The target is the Death-on-curing protein from Paenibacillaceae.

Target sequence: MKIIYLTRKQIVQLHDYALSQDGGLDGIKEPGYLDLIAEKPYTTLFNEEQYPGLFLKAAIYMEGLATAHAFNDANKRTALFVMLTFMSINGYSIDADADDLFEVTILVATNRWNRTQLARWIEEHARLS

Starting minibinder sequence: MRRRRKKKLLKLLLKKRLKNSEKFFEKQLKNSGEGDDSIGFIKLIIYQFIYVFARILFFRFDN

Predicted starting complex, target first:
């Protein structure tokens, strides 16, 4: 099945939604990081995907947004929303409550989890919807 | 009493989420140019987060 990716514009829209709900300082701090994060999940070398699999790609979005500080504010909220939305447009819901989602986001943002650990957690909680 | 209070707090939270989402939608419409196909995605964002994640409370942890 072909994976549907999020564009830079869609990531910014998710960020703006996060701000609309719970506030924060508007603006893109590092536009170059934002471009890199948006492109990373479908990176190929010699026609081979460098990051194969839906759950790894979701983890790449969330890790990048939670740690790189591409925005002035709402980086963690945006990272979570982008991961959830990426899974949703590819046919999966994430079976986790608000406390679990908050904890995972903090673990990623503080580098207590690596990308592989995050991808496993996403896979374990993913449900076809 | 406690169950009744929790229901009232949930209703207030949902009302806040709906109001903020309506403002977000209106702002996105004003910022959209003609031929912009973002409206479908904006509706998806709002629907997904109001009706699926209405109870998610995010403290501001990105200061």
């Amino acid at each position: 099945m072909k994976i549907i990716y999020l564009t830079r514009k869609q990531i910014v829209q998710l960020h703006d939604y996060a701000l609309s709900q719970d506030g924060g300082l508007d603006g893109i701090k590092e536009p170059g990081y934002l471009d890199l994060i948006a492109e990373k999940p479908y990176t190929t070398l010699f026609n081979e995907e460098q990051y194969p699999g839906l759950f790894l790609k979701a983890a790449i979005y969330m890790e990048g947004l939670a740690t790189a500080h591409a925005f002035n504010d709402a980086n963690k909220r945006t990272a979570l929303f982008v991961m959830l939305t990426f899974m949703s447009i590819n046919g999966y819901s994430i079976d986790a409550d608000a406390d679990d989602l908050f904890e995972v986001t903090i673990l990623v943002a503080t580098n207590r989890w690596n990308r592989t650990q995050l991808a496993r957690w996403i896979e374990e909680h993913a449900r076809l919807s | 009493m406690r169950r009744r209070r929790k229901k009232k707090l949930l209703k207030l939270l949902l009302k806040k989420r709906l109001k903020n989402s309506e403002k977000f939608f209106e702002k996105q419409l004003k910022n959209s140019g003609e031929g912009d196909d973002s409206i479908g995605f904006i509706k998806l964002i709002i629907y997904q987060f109001i009706y699926v994640f209405a109870r998610i409370l995010f403290f501001r942890f990105d200061n």

All structures and binding changes described here are computed predictions, not laboratory measurements.

## N20D

What happens when N20D puts an acidic side chain in the binder's first helix?

Result: The mutant is predicted to bind far worse than the starting design. Binder N20 only grazes target S20 and Q21, yet with aspartate the binder has no reliable placement. The new charge may be unwelcome near target D22.

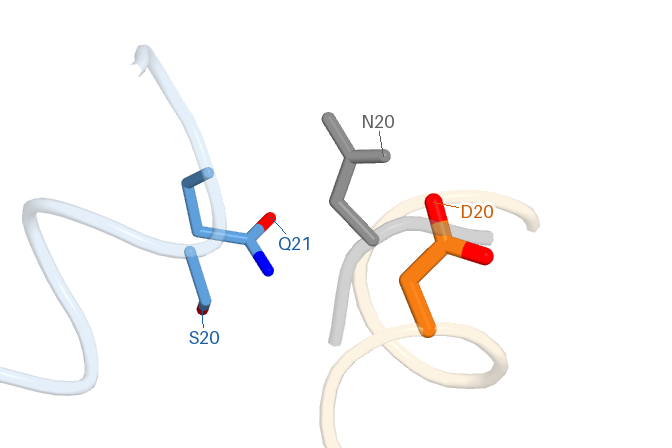
N20D beside target S20 and Q21, with the old side chain gray, the new one orange and target residues blue. In every panel, a dashed line is a polar contact in that particular model; the description keeps to bonds found in a majority of the models.

## R60K and D62N

What do R60K and D62N do near the binder's C-terminus?

Result: Computed binding goes down. Binder R60 and D62 brush target D22 and K76 respectively, while their replacements make no lasting contact. Losing these loose pairings of opposite charges may outweigh the contacts gained by binder N20 and I46.

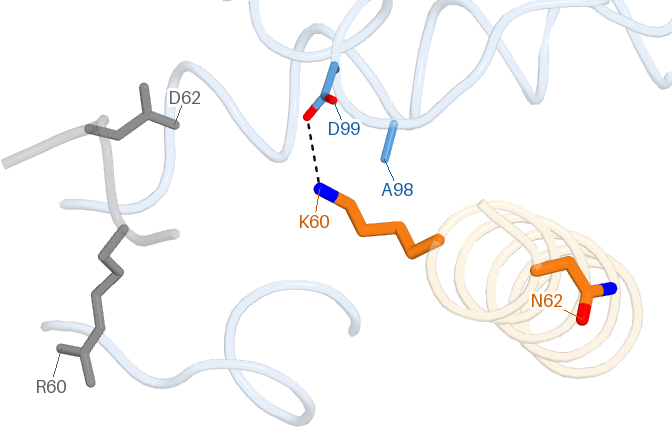
R60K and D62N with target A98 and D99, the old binder overlaid on the new pose.

## Q48F

How does Q48F, a polar-to-aromatic replacement in the second helix, fare?

Result: Predicted affinity increases, and Q48F is carried forward. The glutamine's hydrogen bonds to target T85 and S88 give way to a ring resting against L84 and S88. Binder F53 also gains contacts with target Y17, Q21 and F81. This patch appears to reward nonpolar packing over those hydrogen bonds.

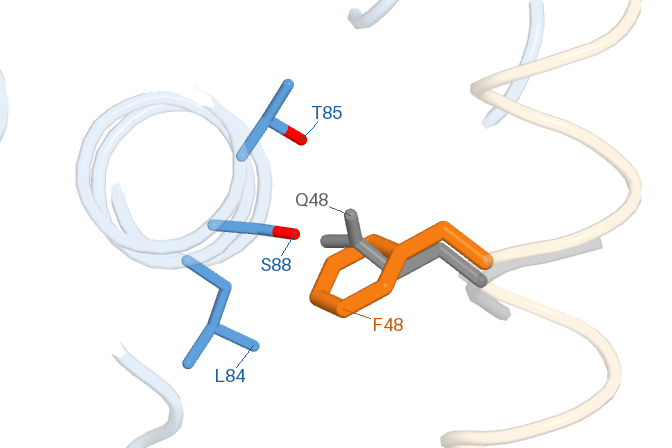
Q48F with target L84, T85 and S88.

## F59Y and F61M

What follows when F59Y and F61M replace two phenylalanines late in the second helix?

Result: The modelled interaction gets weaker than in the best design so far. Neither position holds a steady target contact before or after. Binder F53 loses its packing against target Y17, so the effect may be indirect.

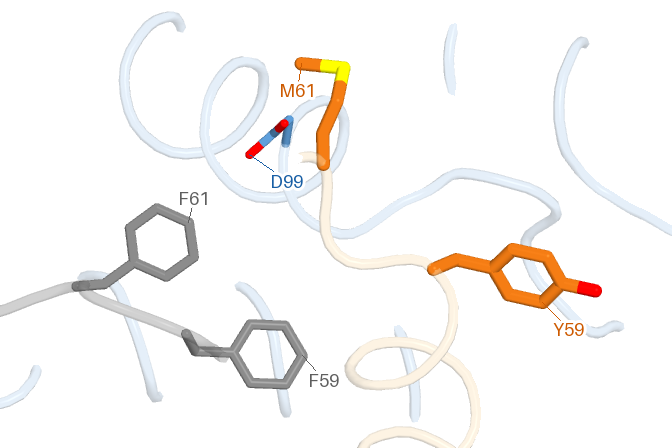
F59Y and F61M with target D99, the old binder overlaid on the new pose.

## I45R and F49L

How does the middle of the second helix respond to I45R and F49L?

Result: Predicted affinity decreases sharply. Binder I45 lies against target Q13, L14 and Y17, and binder F49 against target L14, Y17, F81 and L84. The mutant finds no dependable pose. A buried charge, the missing ring or both could be responsible.

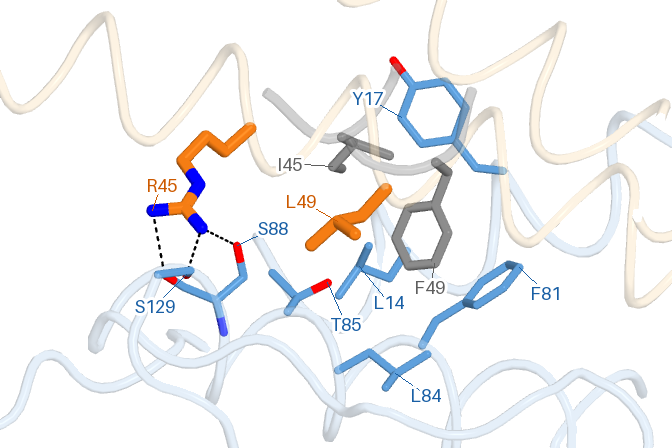
I45R and F49L with target L14, Y17, F81, L84, T85 and S88.

## F49W and R55L

What is the effect of F49W with R55L, both in the second helix?

Result: Computed binding goes down steeply, and the binder's placement becomes uncertain. Tryptophan may be too bulky for the site between target L14, Y17, F81 and L84. Binder R55 only skims target I94 and A96, but its replacement could also contribute.

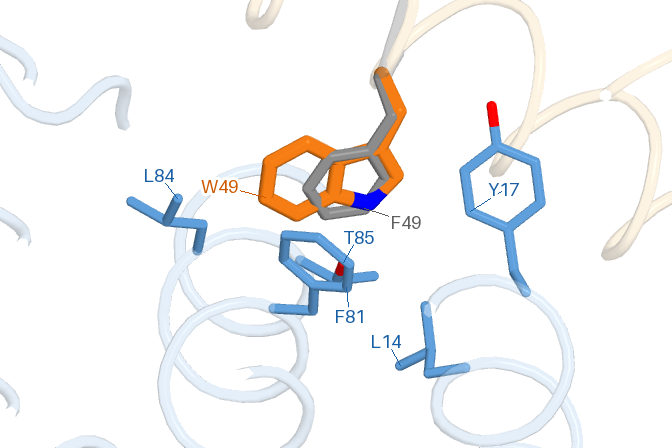
F49W among target L14, Y17, F81, L84 and T85.

## S21Q and F61Y

What comes of pairing S21Q in the first helix with F61Y in the second?

Result: This mutant is predicted to bind much worse. Binder S21 hydrogen-bonds to target Y17 and Q21, whereas the glutamine engages only Y17. Binder R17 also loses a hydrogen bond to the target Q21 backbone, and binder F49 parts from target L84. Binder position 61 stays out of steady contact, so crowding by the glutamine seems the likelier cause.

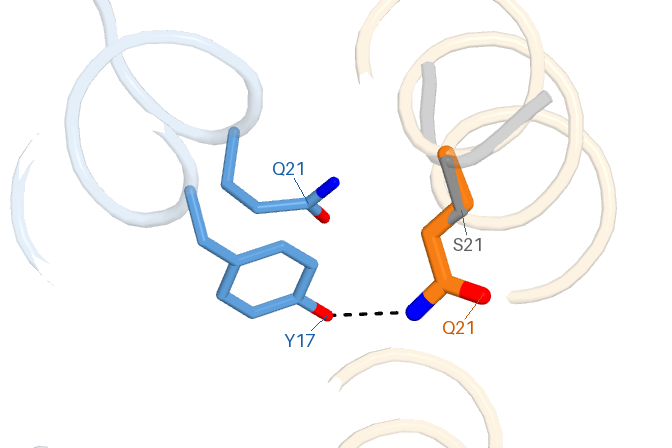
Binder S21Q with target Y17 and Q21.

## F53W

What does a larger ring, F53W, do in the second helix?

Result: Predicted affinity decreases. Binder F53 touches target Y17, Q21 and F81, but tryptophan keeps only F81, and binder S38 loses its hydrogen bond to target K9. The larger ring probably fits less well and shifts the helix.

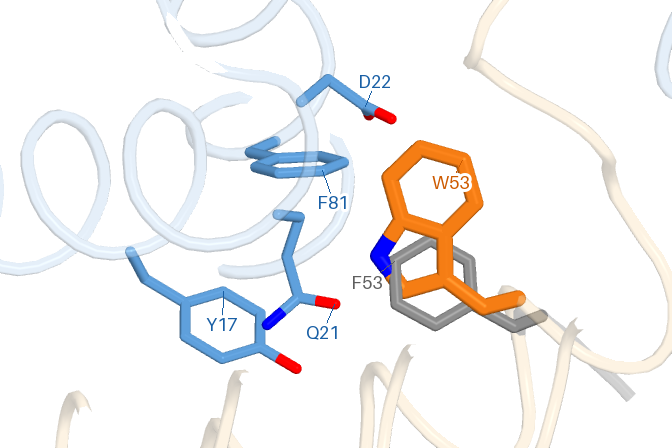
F53W with target Y17, Q21, D22 and F81.

## F41H and N63T

How do F41H in the second helix and N63T at the C-terminus affect the design?

Result: The modelled interaction gets far weaker, with no trustworthy pose. Binder F41 nestles among target L6, Q10, Q13, L14 and T85, while binder N63 has no steady partner. The more polar histidine is the likelier culprit, though it is not tested alone.

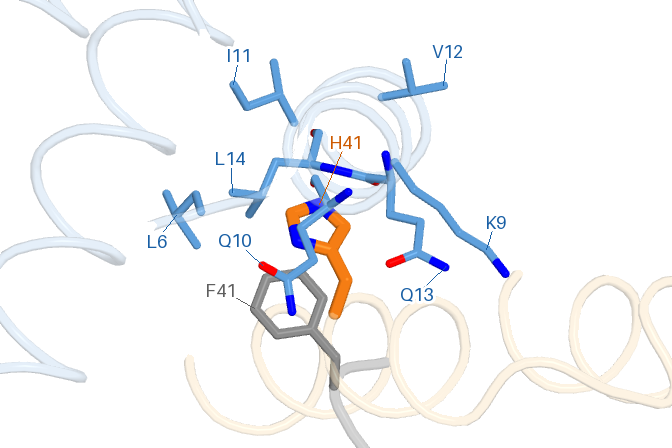
F41H with target L6, Q10, Q13 and L14, the mutant overlaid on the earlier pose.

## F49L

What does F49L do by itself?

Result: Computed binding goes down a long way. The binder no longer settles reliably on the target. Leucine is still hydrophobic, so the site formed by target L14, Y17, F81 and L84 seems to need phenylalanine's size and flat shape as well.

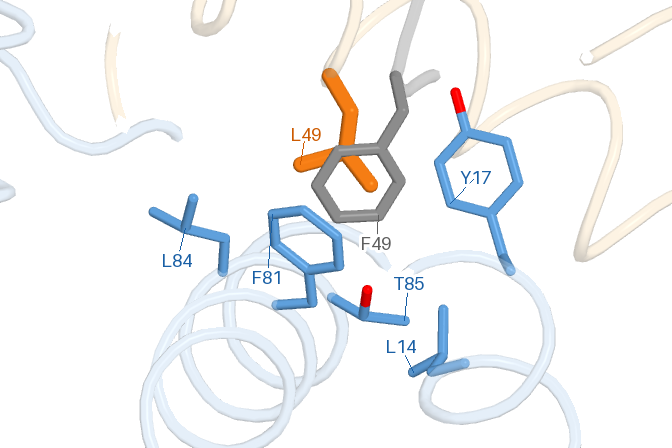
F49L among target L14, Y17, F81, L84 and T85.

## F41T and F49Y

What if F41T and F49Y bring hydroxyl groups into the second helix?

Result: The mutant is predicted to bind far worse, and its pose is unresolved. Threonine probably cannot cover the patch around target L6 and L14, and tyrosine may push a polar group toward target F81 and L84. Their effects cannot be separated here.

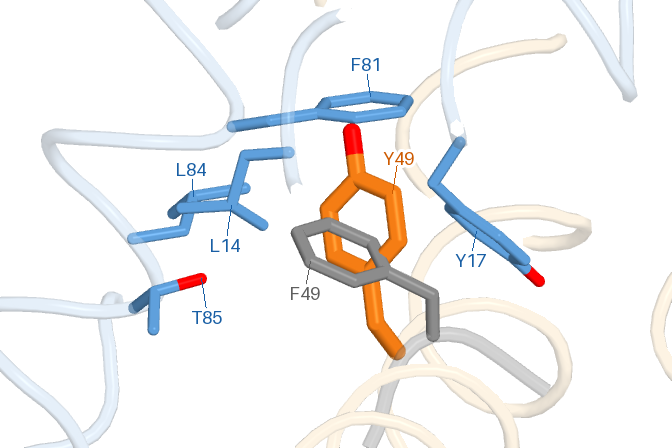
F49Y with target L14, Y17, F81, L84 and T85, the mutant overlaid on the earlier pose.

## S38Q

How does S38Q, a longer polar side chain early in the second helix, fare?

Result: Predicted affinity decreases greatly. Like the serine, the glutamine hydrogen-bonds to target K9, and it also leans against that lysine. These contacts do not explain the loss.

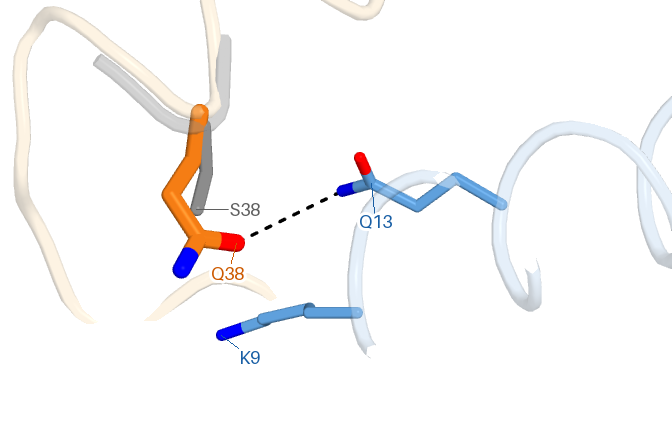
S38Q with target K9 and Q13.

## G35D and N63A

What happens with G35D in the loop between the helices and N63A at the C-terminus?

Result: The modelled interaction gets stronger, and both replacements join Q48F in the best design so far. Where glycine has no steady contact, binder D35 forms a salt bridge with target K9. Binder position 63 has no lasting partner either way, so the charge pair is the plausible, though not isolated, cause.

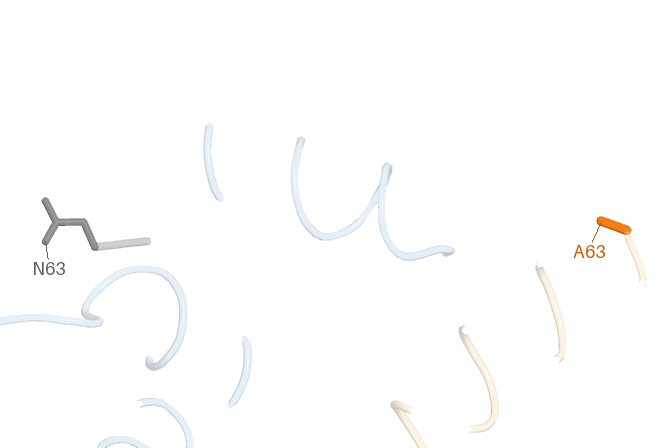
N63A, with the old binder overlaid on the new pose and no target residue near enough to draw.

## F49L and I50F

What if F49L is accompanied by I50F, placing a ring one position along?

Result: Computed binding goes down heavily. Binder L49 keeps target Y17 and F81 but loses L14 and L84. Binder F50, like the isoleucine, merely brushes target Y17, so it apparently cannot stand in for the missing ring.

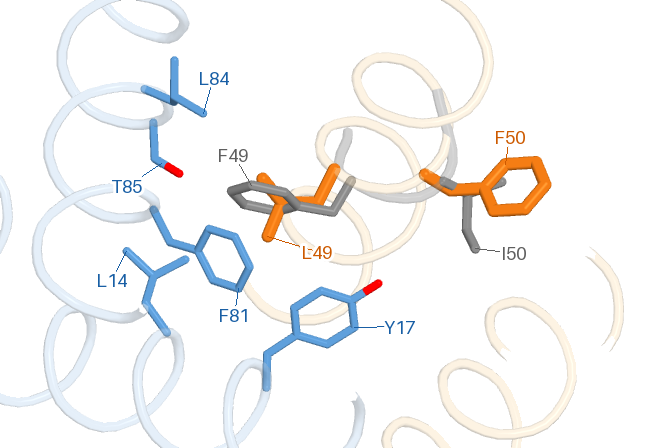
F49L and I50F with target L14, Y17, F81, L84 and T85.

## R17L

What does removing a charge from the first helix with R17L do?

Result: The mutant is predicted to bind much worse and has no well-defined placement. Binder R17 forms a salt bridge with target D22, and both lies against and hydrogen-bonds to target Q21. Leucine's side chain can make neither polar link, which suggests that they anchor this helix.

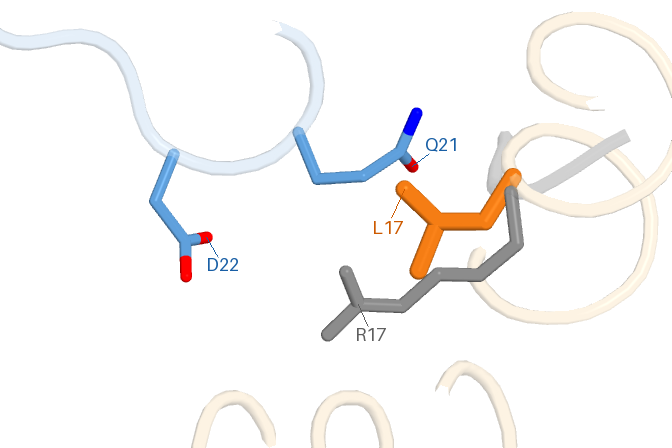
R17L with target Q21 and D22.

## Q28H and S38F

How does the design respond to Q28H in the first helix and S38F in the second?

Result: The modelled interaction gets much weaker, leaving no reliable pose. Binder Q28 is in only faint contact with target Q13 and D16, while binder S38 hydrogen-bonds to target K9. Phenylalanine cannot make that bond and adds bulk, although the histidine may share the blame.

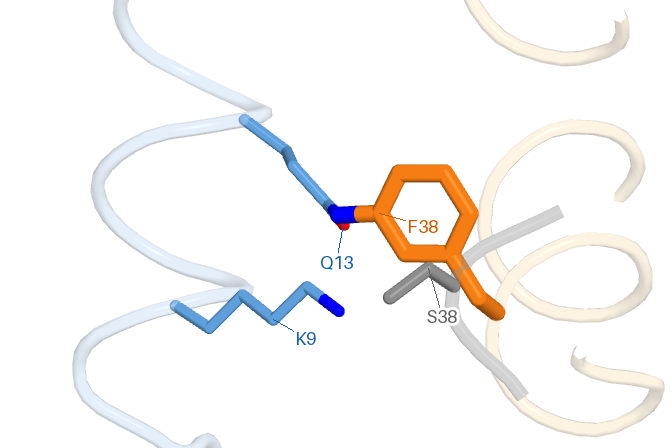
S38F with target K9 and Q13.

## N31K and F59R

What do two positive charges, N31K in the loop and F59R in the second helix, bring?

Result: Predicted affinity increases, and both replacements are kept. Binder K31 forms a salt bridge with target D16, where the asparagine has no steady partner, and binder Q28 gains a hydrogen bond to the same aspartate. Binder R59 trades the phenylalanine's packing against target D97 for a salt bridge with D95 and a hydrogen bond to the A96 backbone. Both charges complement acidic target surface, so either or both may account for the gain.

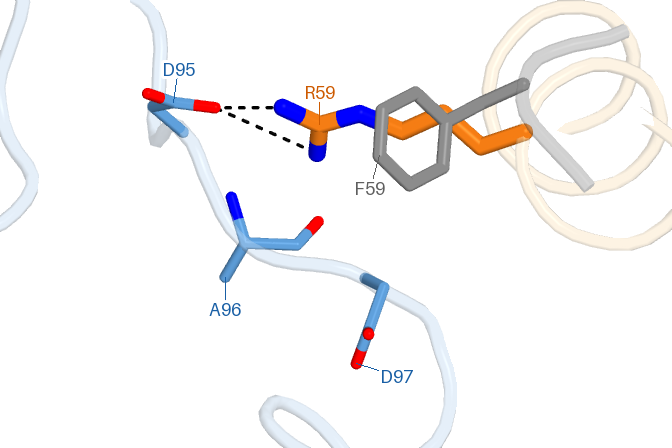
F59R with target D95, A96 and D97.

## What does this target want from a binder?

The best design overall carries N31K, G35D, Q48F, F59R and N63A, and is predicted to bind far better than the start, with a confidently modelled interface.

Final sequence: MRRRRKKKLLKLLLKKRLKNSEKFFEKQLKKSGEDDDSIGFIKLIIYFFIYVFARILFRRFDA

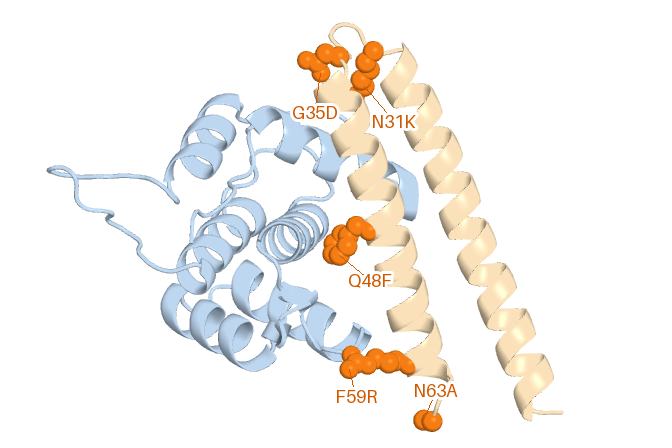
The final complex, with the target pale blue, the binder pale orange and side chains that differ from the start as orange spheres.

The predictions favor a nonpolar helical face, made of binder F41, I45, F48, F49 and F53, laid across the target helices bearing L14, Y17, F81 and L84. Single replacements support phenylalanine over glutamine at 48, over leucine at 49 and over tryptophan at 53.

Around this core, they favor positive binder side chains facing target aspartates: R17 with D22, K31 with D16 and R59 with D95. Only R17 is tested alone. An acidic residue at binder position 35 may help too, although its salt bridge to target K9 is not among the final contacts. Small serines appear to suit binder positions 21 and 38, hydrogen-bonding to target Y17 and Q21 and to target K9, respectively.

The predictions argue against enlarging those serines, removing the charge of binder R17 or putting aspartate at position 20. They also caution against making the core more polar, and against replacing binder F49, since every mutant that does so is predicted to bind far worse.